# Refining a nanobody against a bacterial Crp-type helix-turn-helix protein

The target is a bacterial HTH crp-type domain-containing protein, possibly just one domain of it: MIQLIEQVTFQKLDQRLAAILLRRGPALHTTHQQLADELGSVREVISRLLNDFKEQGAVAVERGKIFVLKETILQQIAQTEGDFSH

The starting binder is a 117-residue nanobody (VHH): QVQLVESGGGLVQPGGSLRLSCAASRSISGFDFSGWYRQAPGKERESVASHDSDGTIIYADSVKGRFTISRDNAKNTVYLQMNSLKPEDTAVYYCTTKRWGAPSASWGQGTQVTVSS

Modelled complex:
């Protein structure tokens, strides 16, 4: 049960993070810990997700700041469960 | 609350130049972030250039070396100098600004840039 809850939460976590970046974009002044607190996660998980978004070209990550570079990539991530949720 | 008005768009031949201006209704010296985004027909909006109060400047790879973002606080204006324009640069260009304490950014209405022979 705990492991299943973590899997479901992790699958939604990248969608939820992408949605926050779109909503608060195109530039955020925040830390990875602050995002983790908001999302009910831990800093290390949020940092990995942001690095994955950066490697996809969706964001630039700077100390204390995140810049949205391509909304399309984030929109696709945020919408994956909506399209797939069945 | 803050109104942004873009100008300087138009039709230009490949290899040409344009300078976009974004006039703010209030002092921009209080804004922490300024940027230019563009949206081509059938595509989603993407970052072109970003500039923050710490002096960080970020350009999209596709425009690096050709575009320059700047700001003039005395004139409450953000600029985008666009050189060596290509047909792929054809889009509506939007100016945006944000204070870090604000929940969302302000956006202009956009100005059309068309690069075509």
């Amino acid at each position: 049960m705990i492991q299943l809850i973590e899997q479901v939460t992790f699958q939604k976590l990248d969608q939820r993070l992408a949605a926050i970046l779109l909503r608060r974009g195109p530039a955020l002044h925040t830390t990875h810990q602050q995002l983790a607190d908001e999302l009910g996660s831990v800093r290390e998980v949020i940092s990995r997700l942001l690095n994955d978004f950066k490697e996809q070209g969706a964001v630039a990550v700077e100390r204390g700041k995140i810049f949205v570079l391509k909304e399309t990539i984030l929109q696709q991530i945020a919408q994956t469960e909506g399209d797939f949720s069945h | 609350q803050v109104q942004l008005v873009e100008s300087g768009g138009g039709l230009v031949q490949p290899g040409g130049s344009l300078r976009l201006s974004c006039a703010a209704s209030r002092s921009i010296s209080g804004f922490d972030f300024s940027g230019w985004y563009r949206q081509a027909p059938g595509k989603e909006r993407e970052s072109v250039a970003s500039h923050d109060s710490d002096g960080t400047i970020i350009y999209a790879d596709s425009v690096k070396g050709r575009f320059t973002i700047s700001r003039d606080n005395a004139k409450n204006t953000v600029y985008l100098q666009m050189n060596s324009l290509k047909p792929e640069d054809t889009a509506v260009y939007y100016c945006t600004t944000k204070r870090w304490g604000a929940p969302s950014a302000s956006w202009g209405q956009g100005t059309q840039v068309t690069v075509s022979s």

Numbering runs sequentially along each chain rather than by an antibody scheme. Every structure and binding effect described here is computed, not measured.

The site on the target runs from helical R23 and R24, through the G25–P26 loop, into the A27–H29 strand. It also includes strand residues A60, E62, K65, F67 and V68, then L69 and K70 in a loop, and E71 and T72 in a helix.

At the start, the binder's F33, Y37, A105 and W107 gather around target P26. Its CDR2 aspartates D52 and D54 pair with target K65, while in CDR3, K98 hydrogen-bonds to the target backbone and W100 lies across A27–H29 and K65. Binder framework residues 44, 45 and 47 reach the stretch around target L69–T72. Each round modifies the current lead, the best design so far, and is compared with it.

## Round 1: D52P/I58L/K98Y

D52P/I58L/K98Y is a far poorer predicted binder than the starting design. In that design, D52 forms a salt bridge with target K65, I58 rests on target F67, and K98 donates hydrogen bonds to the backbone of target R24 and A27. Proline cannot pair with a charge, and tyrosine lacks lysine's flexible ammonium tip. The variant has no reliable pose, so these are only likely causes.

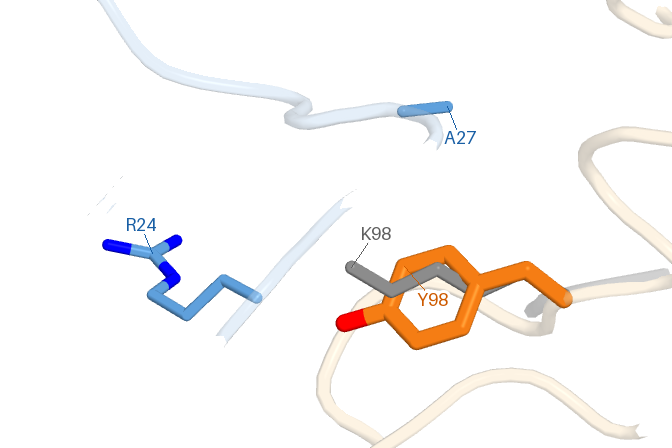
K98Y beside target R24 and A27, with the old side chain gray, the new one orange and target residues blue. Throughout, dashed lines are the polar contacts of just the one model drawn; only those that persist from model to model count as bonds in the text.

## Round 2: A102E/A105G

A102E/A105G outperforms the starting design in silico and becomes the current lead. In CDR3, A105 sits against target P26, whereas G105 makes a backbone-to-backbone hydrogen bond with target G25. Dropping the methyl group may let the two main chains approach. Position 102 has no consistent contact as either residue, though an indirect contribution remains possible.

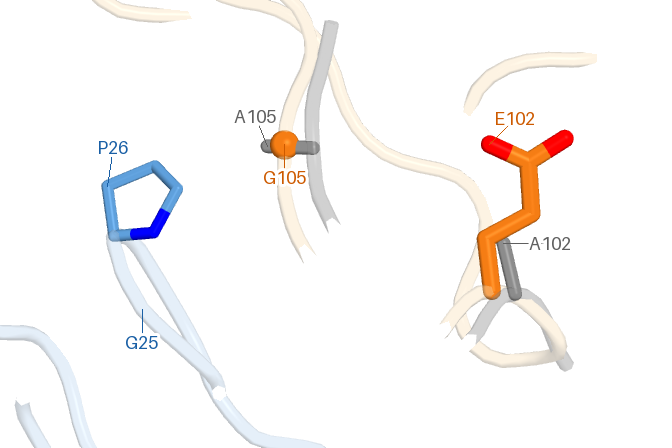
A105G and A102E, with target G25 and P26.

## Round 3: D54S/K98R

D54S/K98R scores far below the current lead, and no dependable pose emerges. Serine gives up the charge that D54 offers target K65. Arginine keeps the positive charge of K98, but its broad, flat guanidinium group may fit poorly among the backbone carbonyls of target R24 and A27. Either change could be responsible.

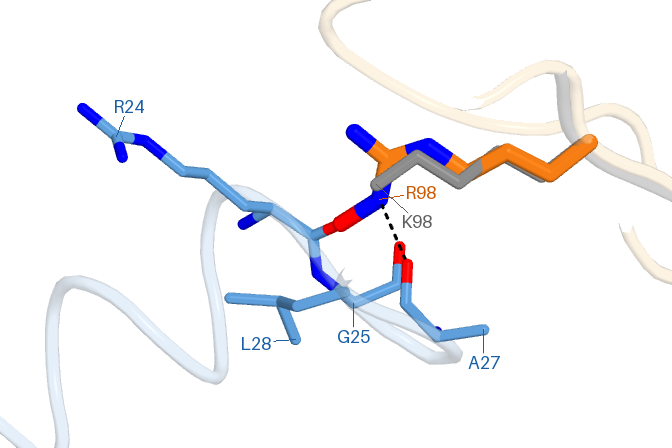
K98R near target R24, G25, A27 and L28.

## Round 4: I28L/G105A

I28L/G105A is expected to be a weaker binder than the current lead. Restoring alanine trades the backbone hydrogen bond with target G25 for the earlier packing on P26, which supports the idea that glycine suits this spot. Binder position 28, in CDR1, makes no lasting contact before or after.

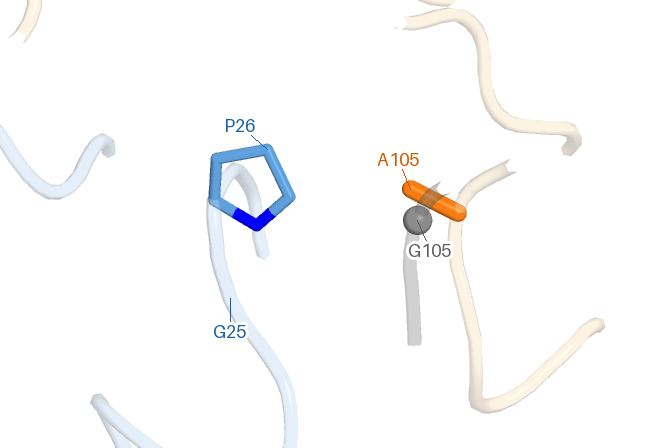
G105A with target G25 and P26.

## Round 5: D52M/W100T

By the score, D52M/W100T is greatly inferior, and its placement on the target is uncertain. Methionine cannot replace the salt bridge from D52 to target K65. Threonine is much too small to cover target A27, L28 and H29 as the W100 indole does. Both a charge pair and a broad packing surface are probably lost.

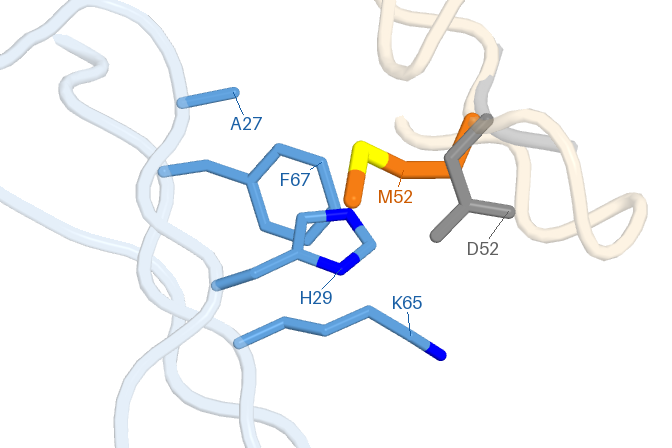
D52M among target A27, H29, K65 and F67.

## Round 6: I58W/K98D

I58W/K98D underperforms badly in silico and yields no trustworthy pose. Aspartate puts a negative charge where K98 meets the backbone of target R24 and A27, whose carbonyl oxygens need a hydrogen-bond donor. Tryptophan may also be too bulky for the place I58 occupies against target F67.

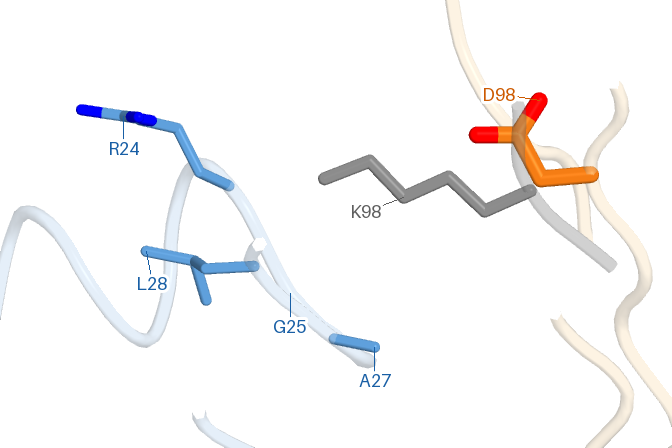
K98D with target R24, G25, A27 and L28, the variant laid onto the earlier design's pose.

## Round 7: G30S/S34T/T56I

G30S/S34T/T56I is a better predicted binder and takes over as the current lead. In CDR2, T56 only grazes target E62, but I56 packs against both E62 and F67. Isoleucine keeps threonine's branched shape while offering more hydrocarbon to the aromatic ring, a plausible source of the gain.

Framework R45 also picks up a backbone hydrogen bond with target E71. The CDR1 changes at 30 and 34 make no consistent contact, and their share is unknown.

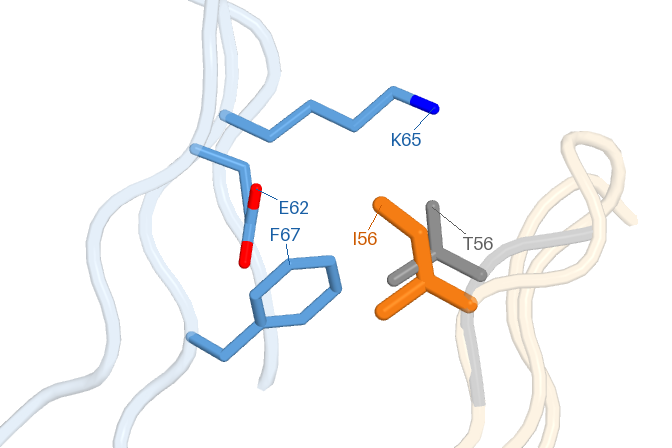
T56I with target E62, K65 and F67.

## Round 8: F31I/I56T/P103D

F31I/I56T/P103D scores below the current lead. In CDR3, P103 merely brushes target R23 and R24, and D103 gains a salt bridge with R23. However, returning to T56 removes the packing on target E62 and F67, which may outweigh the new charge pair. Position 31 has no stable contact in either form.

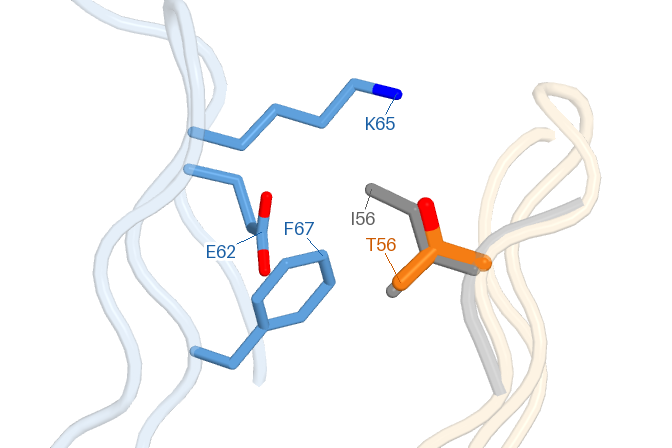
I56T with target E62, K65 and F67.

## Round 9: D54Q/I56Y

D54Q/I56Y is expected to be a much weaker binder. Y56 keeps the packing on target E62 and F67 and adds a hydrogen bond to E62. Meanwhile, Q54 reduces the salt bridge with target K65 to a hydrogen bond, and binder D52 loses its contact with F67. The missing charge, or crowding by the larger ring, could cost more than the new bond returns.

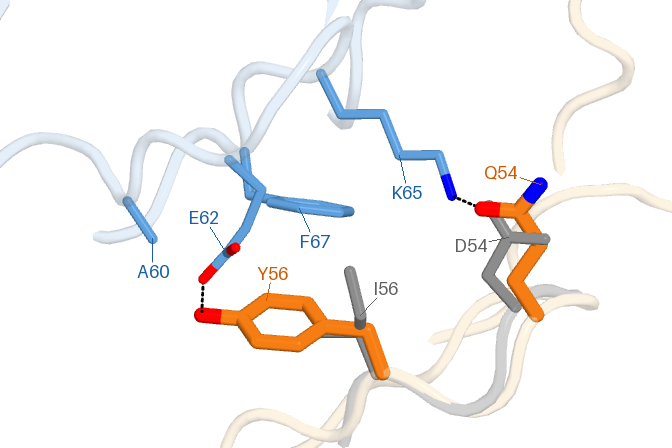
I56Y and D54Q with target A60, E62, K65 and F67.

## Round 10: S104W/G105Y

S104W/G105Y falls far below the current lead by the score. S104 lightly touches target R23–G25, while W104 finds no lasting partner. Y105 packs on target G25 and P26 but forfeits glycine's backbone hydrogen bond.

Farther away, binder R45 loses its salt bridge and backbone bond with target E71, and D52 leaves target F67. This suggests that the added bulk shifts the whole nanobody.

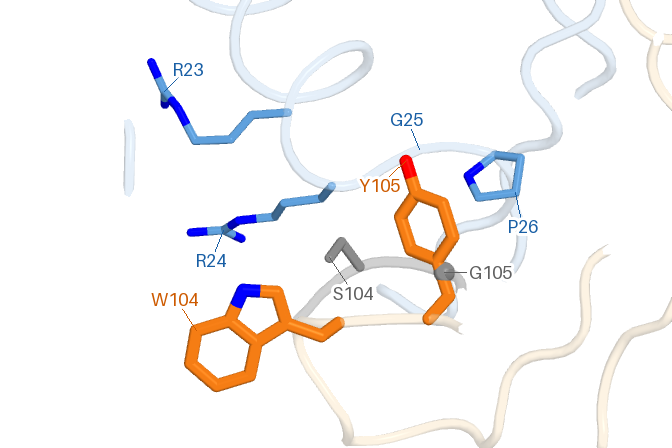
G105Y and S104W with target R23, R24, G25 and P26.

## Round 11: I56D/T96L/P103D

In silico, I56D/T96L/P103D underperforms by a wide margin. D56 forms a salt bridge with target K65, already served by D52 and D54, and abandons E62 and F67. L96 contacts target P26 just as T96 does, and D103 this time only skims target R24.

Binder F33 also loses P26, while Y37 and R45 lose hydrogen bonds to the backbone of target V68 and E71, respectively. Crowding at 96 or lost packing at 56 might unsettle the interface.

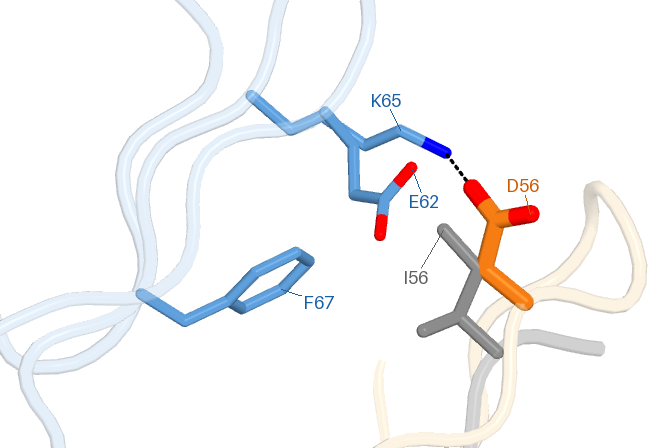
I56D with target E62, K65 and F67.

## Round 12: I58M/P103E/S104Y

I58M/P103E/S104Y scores about level with the current lead, which stays in place. M58 retains isoleucine's contact with target F67. E103 and Y104 turn glancing contacts into packing on target R24 and R23, respectively, but W100 loses target L28. The gains and the loss may cancel.

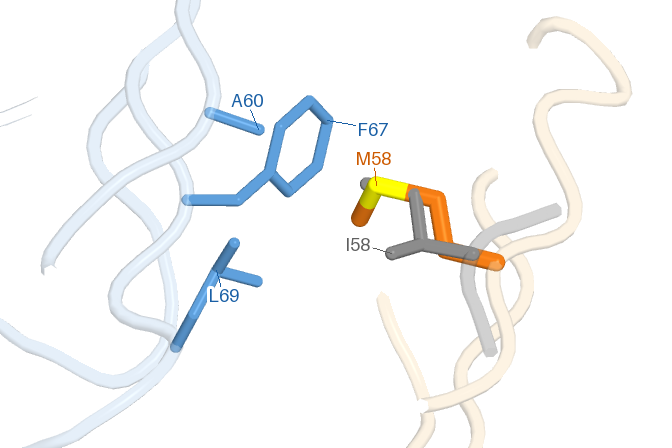
I58M with target A60, F67 and L69.

## Round 13: F33Y/I56L

F33Y/I56L is a poorer predicted binder. Y33 in CDR1 meets target P26, A27 and F67 just as phenylalanine does, and L56 still meets E62 and F67, so the contacts do not explain the decline. A hydroxyl in nonpolar surroundings, or leucine's different branching, could be the cause.

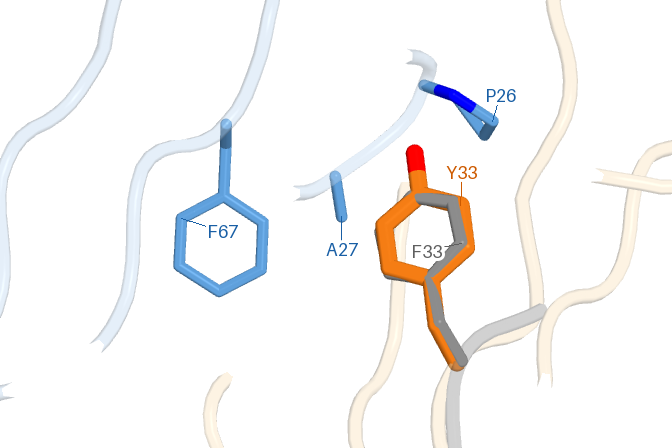
F33Y with target P26, A27 and F67.

## Round 14: D54S/W100R

D54S/W100R is far inferior by the score, with no convincing pose. Serine again removes a charge partner for target K65. Arginine replaces the indole spanning target A27–H29 and K65 with a flexible, positive side chain. Together they plausibly make the binder less welcoming to that lysine.

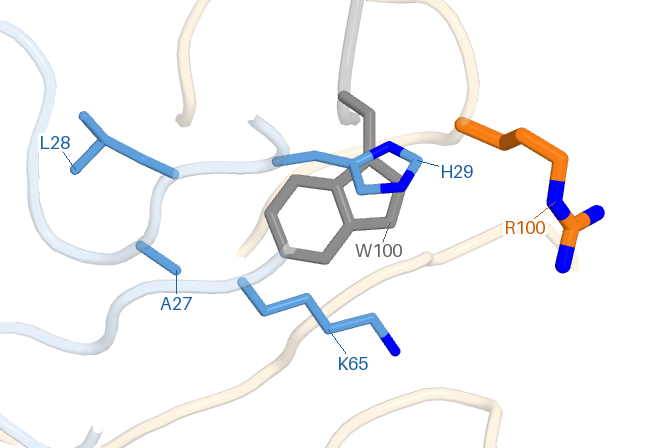
W100R with target A27, L28, H29 and K65, the variant laid onto the earlier design's pose.

## Round 15: F33Y/S104T

F33Y/S104T underperforms the current lead in silico. Y33 again preserves the packing on target P26, A27 and F67. T104 stays marginal, brushing target R23 and G25 but no longer R24. Two declines that share F33Y cast suspicion on the hydroxyl, although neither round tests it alone.

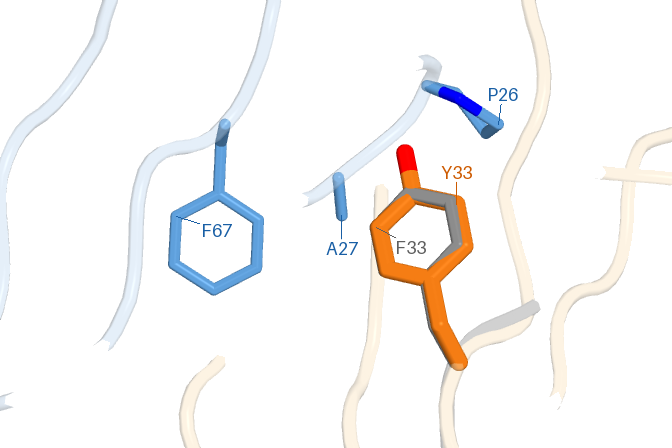
F33Y beside target P26, A27 and F67.

## Round 16: D52I/I56E

Expect a far weaker binder from D52I/I56E, which cannot be placed with confidence. Isoleucine might preserve the contact of D52 with target F67, but not its salt bridge with K65. Glutamate brings a negative charge to where I56 leans on target E62 and F67. Moving the acid from 52 to 56 probably mismatches both sites.

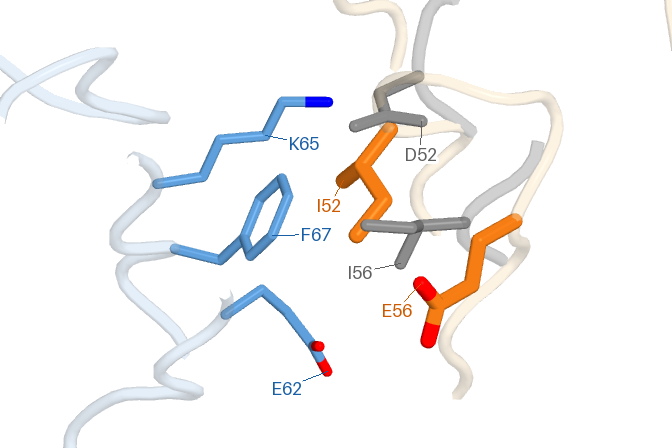
D52I and I56E with target E62, K65 and F67, the variant laid onto the earlier design's pose.

## Round 17: F33L/I56T

F33L/I56T scores far below the current lead. L33 keeps target P26 but loses A27 and F67, while T56 trades its packing on E62 and F67 for faint contact with K65 and F67. Binder D52 also leaves F67. New packing by binder S50 on F67 and K98 on P26 apparently cannot compensate for the smaller side chains.

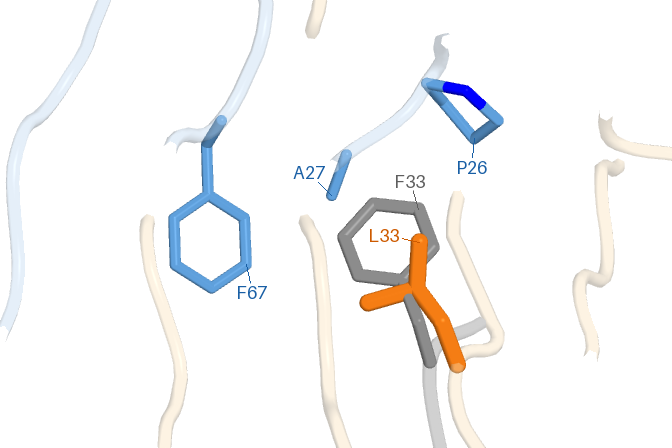
F33L with target P26, A27 and F67.

## Round 18: F33I/D52E/I56P

F33I/D52E/I56P is a much poorer predicted binder and has no reliable pose. Isoleucine lacks the ring with which F33 spans target P26, A27 and F67. Glutamate keeps the charge of D52 but may overreach target K65. Proline shortens the side chain facing target E62 and F67 and could distort CDR2. Their effects cannot be separated.

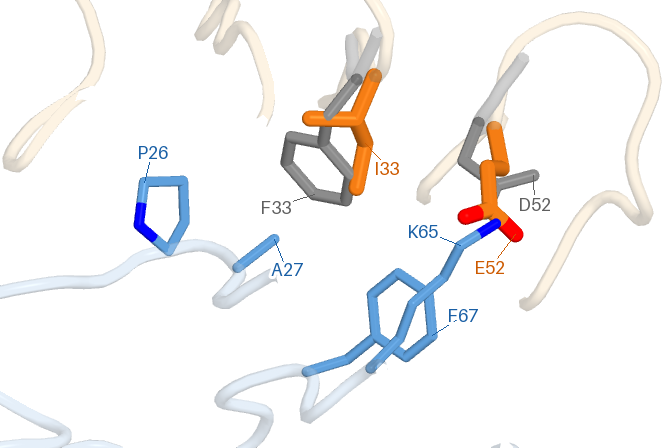
F33I and D52E with target P26, A27, K65 and F67, the variant laid onto the earlier design's pose.

## Round 19: I28L/P103E

I28L/P103E outperforms the current lead in silico and replaces it. Where P103 hardly reaches target R23 and R24, E103 forms a salt bridge with R23 and packs along R24. Glutamate's charge and length suit this arginine pair, making it the likelier contributor, since L28, like I28, has no consistent contact. The other variants with an acid at 103 show no gain, so the accompanying changes appear to matter.

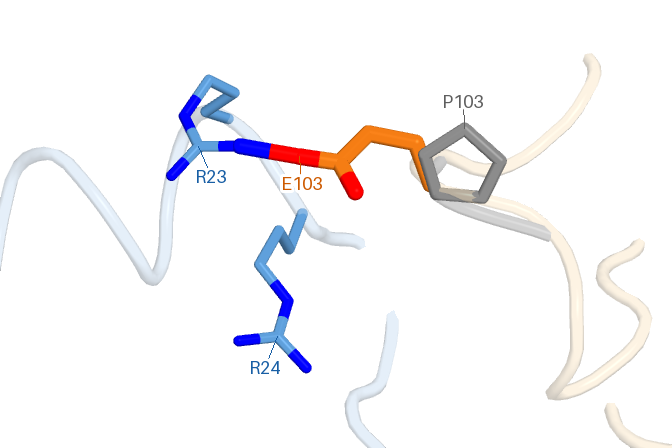
P103E with target R23 and R24.

## The final design

The best design overall comes from round 19: QVQLVESGGGLVQPGGSLRLSCAASRSLSSFDFTGWYRQAPGKERESVASHDSDGIIIYADSVKGRFTISRDNAKNTVYLQMNSLKPEDTAVYYCTTKRWGEESGSWGQGTQVTVSS

It carries I28L/G30S/S34T/T56I/A102E/P103E/A105G, has a confidently modelled interface, and is expected to be a much stronger binder than the starting design.

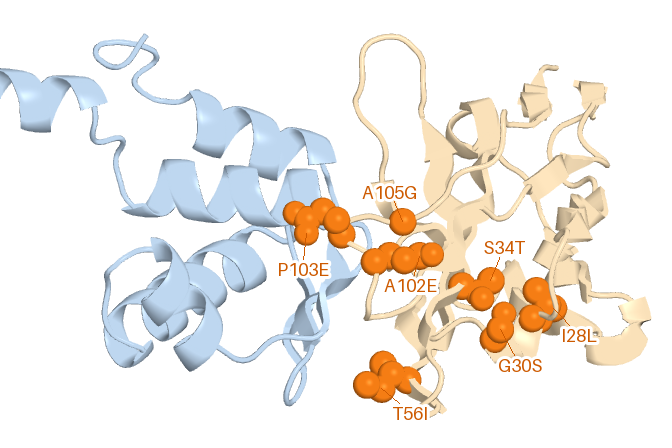
The whole final complex, target pale blue and binder pale orange, with side chains that differ from the start as orange spheres.

## What this target wants from a binder

Because changes always come in groups, preferences at single positions are inferences. The predictions favor close nonpolar packing around target P26 and F67. Phenylalanine at binder position 33 spans both, with Y37, T96 and W107 on P26 and isoleucines at 56 and 58 on F67. Methionine seems tolerable at 58. Tryptophan at 100 covers the target's A27–H29 strand.

Around this core, the predictions favor aspartates at 52 and 54 for target K65, glutamate at 103 for R23 and R24, and R45 for E71. Hydrogen bonds to the target backbone come from Y37, R45, S47, lysine at 98 and glycine at 105, whose lack of a side chain seems to allow a close approach to G25.

The predictions argue against replacing F33, D52, D54, K98 or W100, even conservatively where that is tried, against adding a side chain at 105, and against polar or acidic residues at 56. A new salt bridge or hydrogen bond appears to help only when the existing packing and charge pairs survive.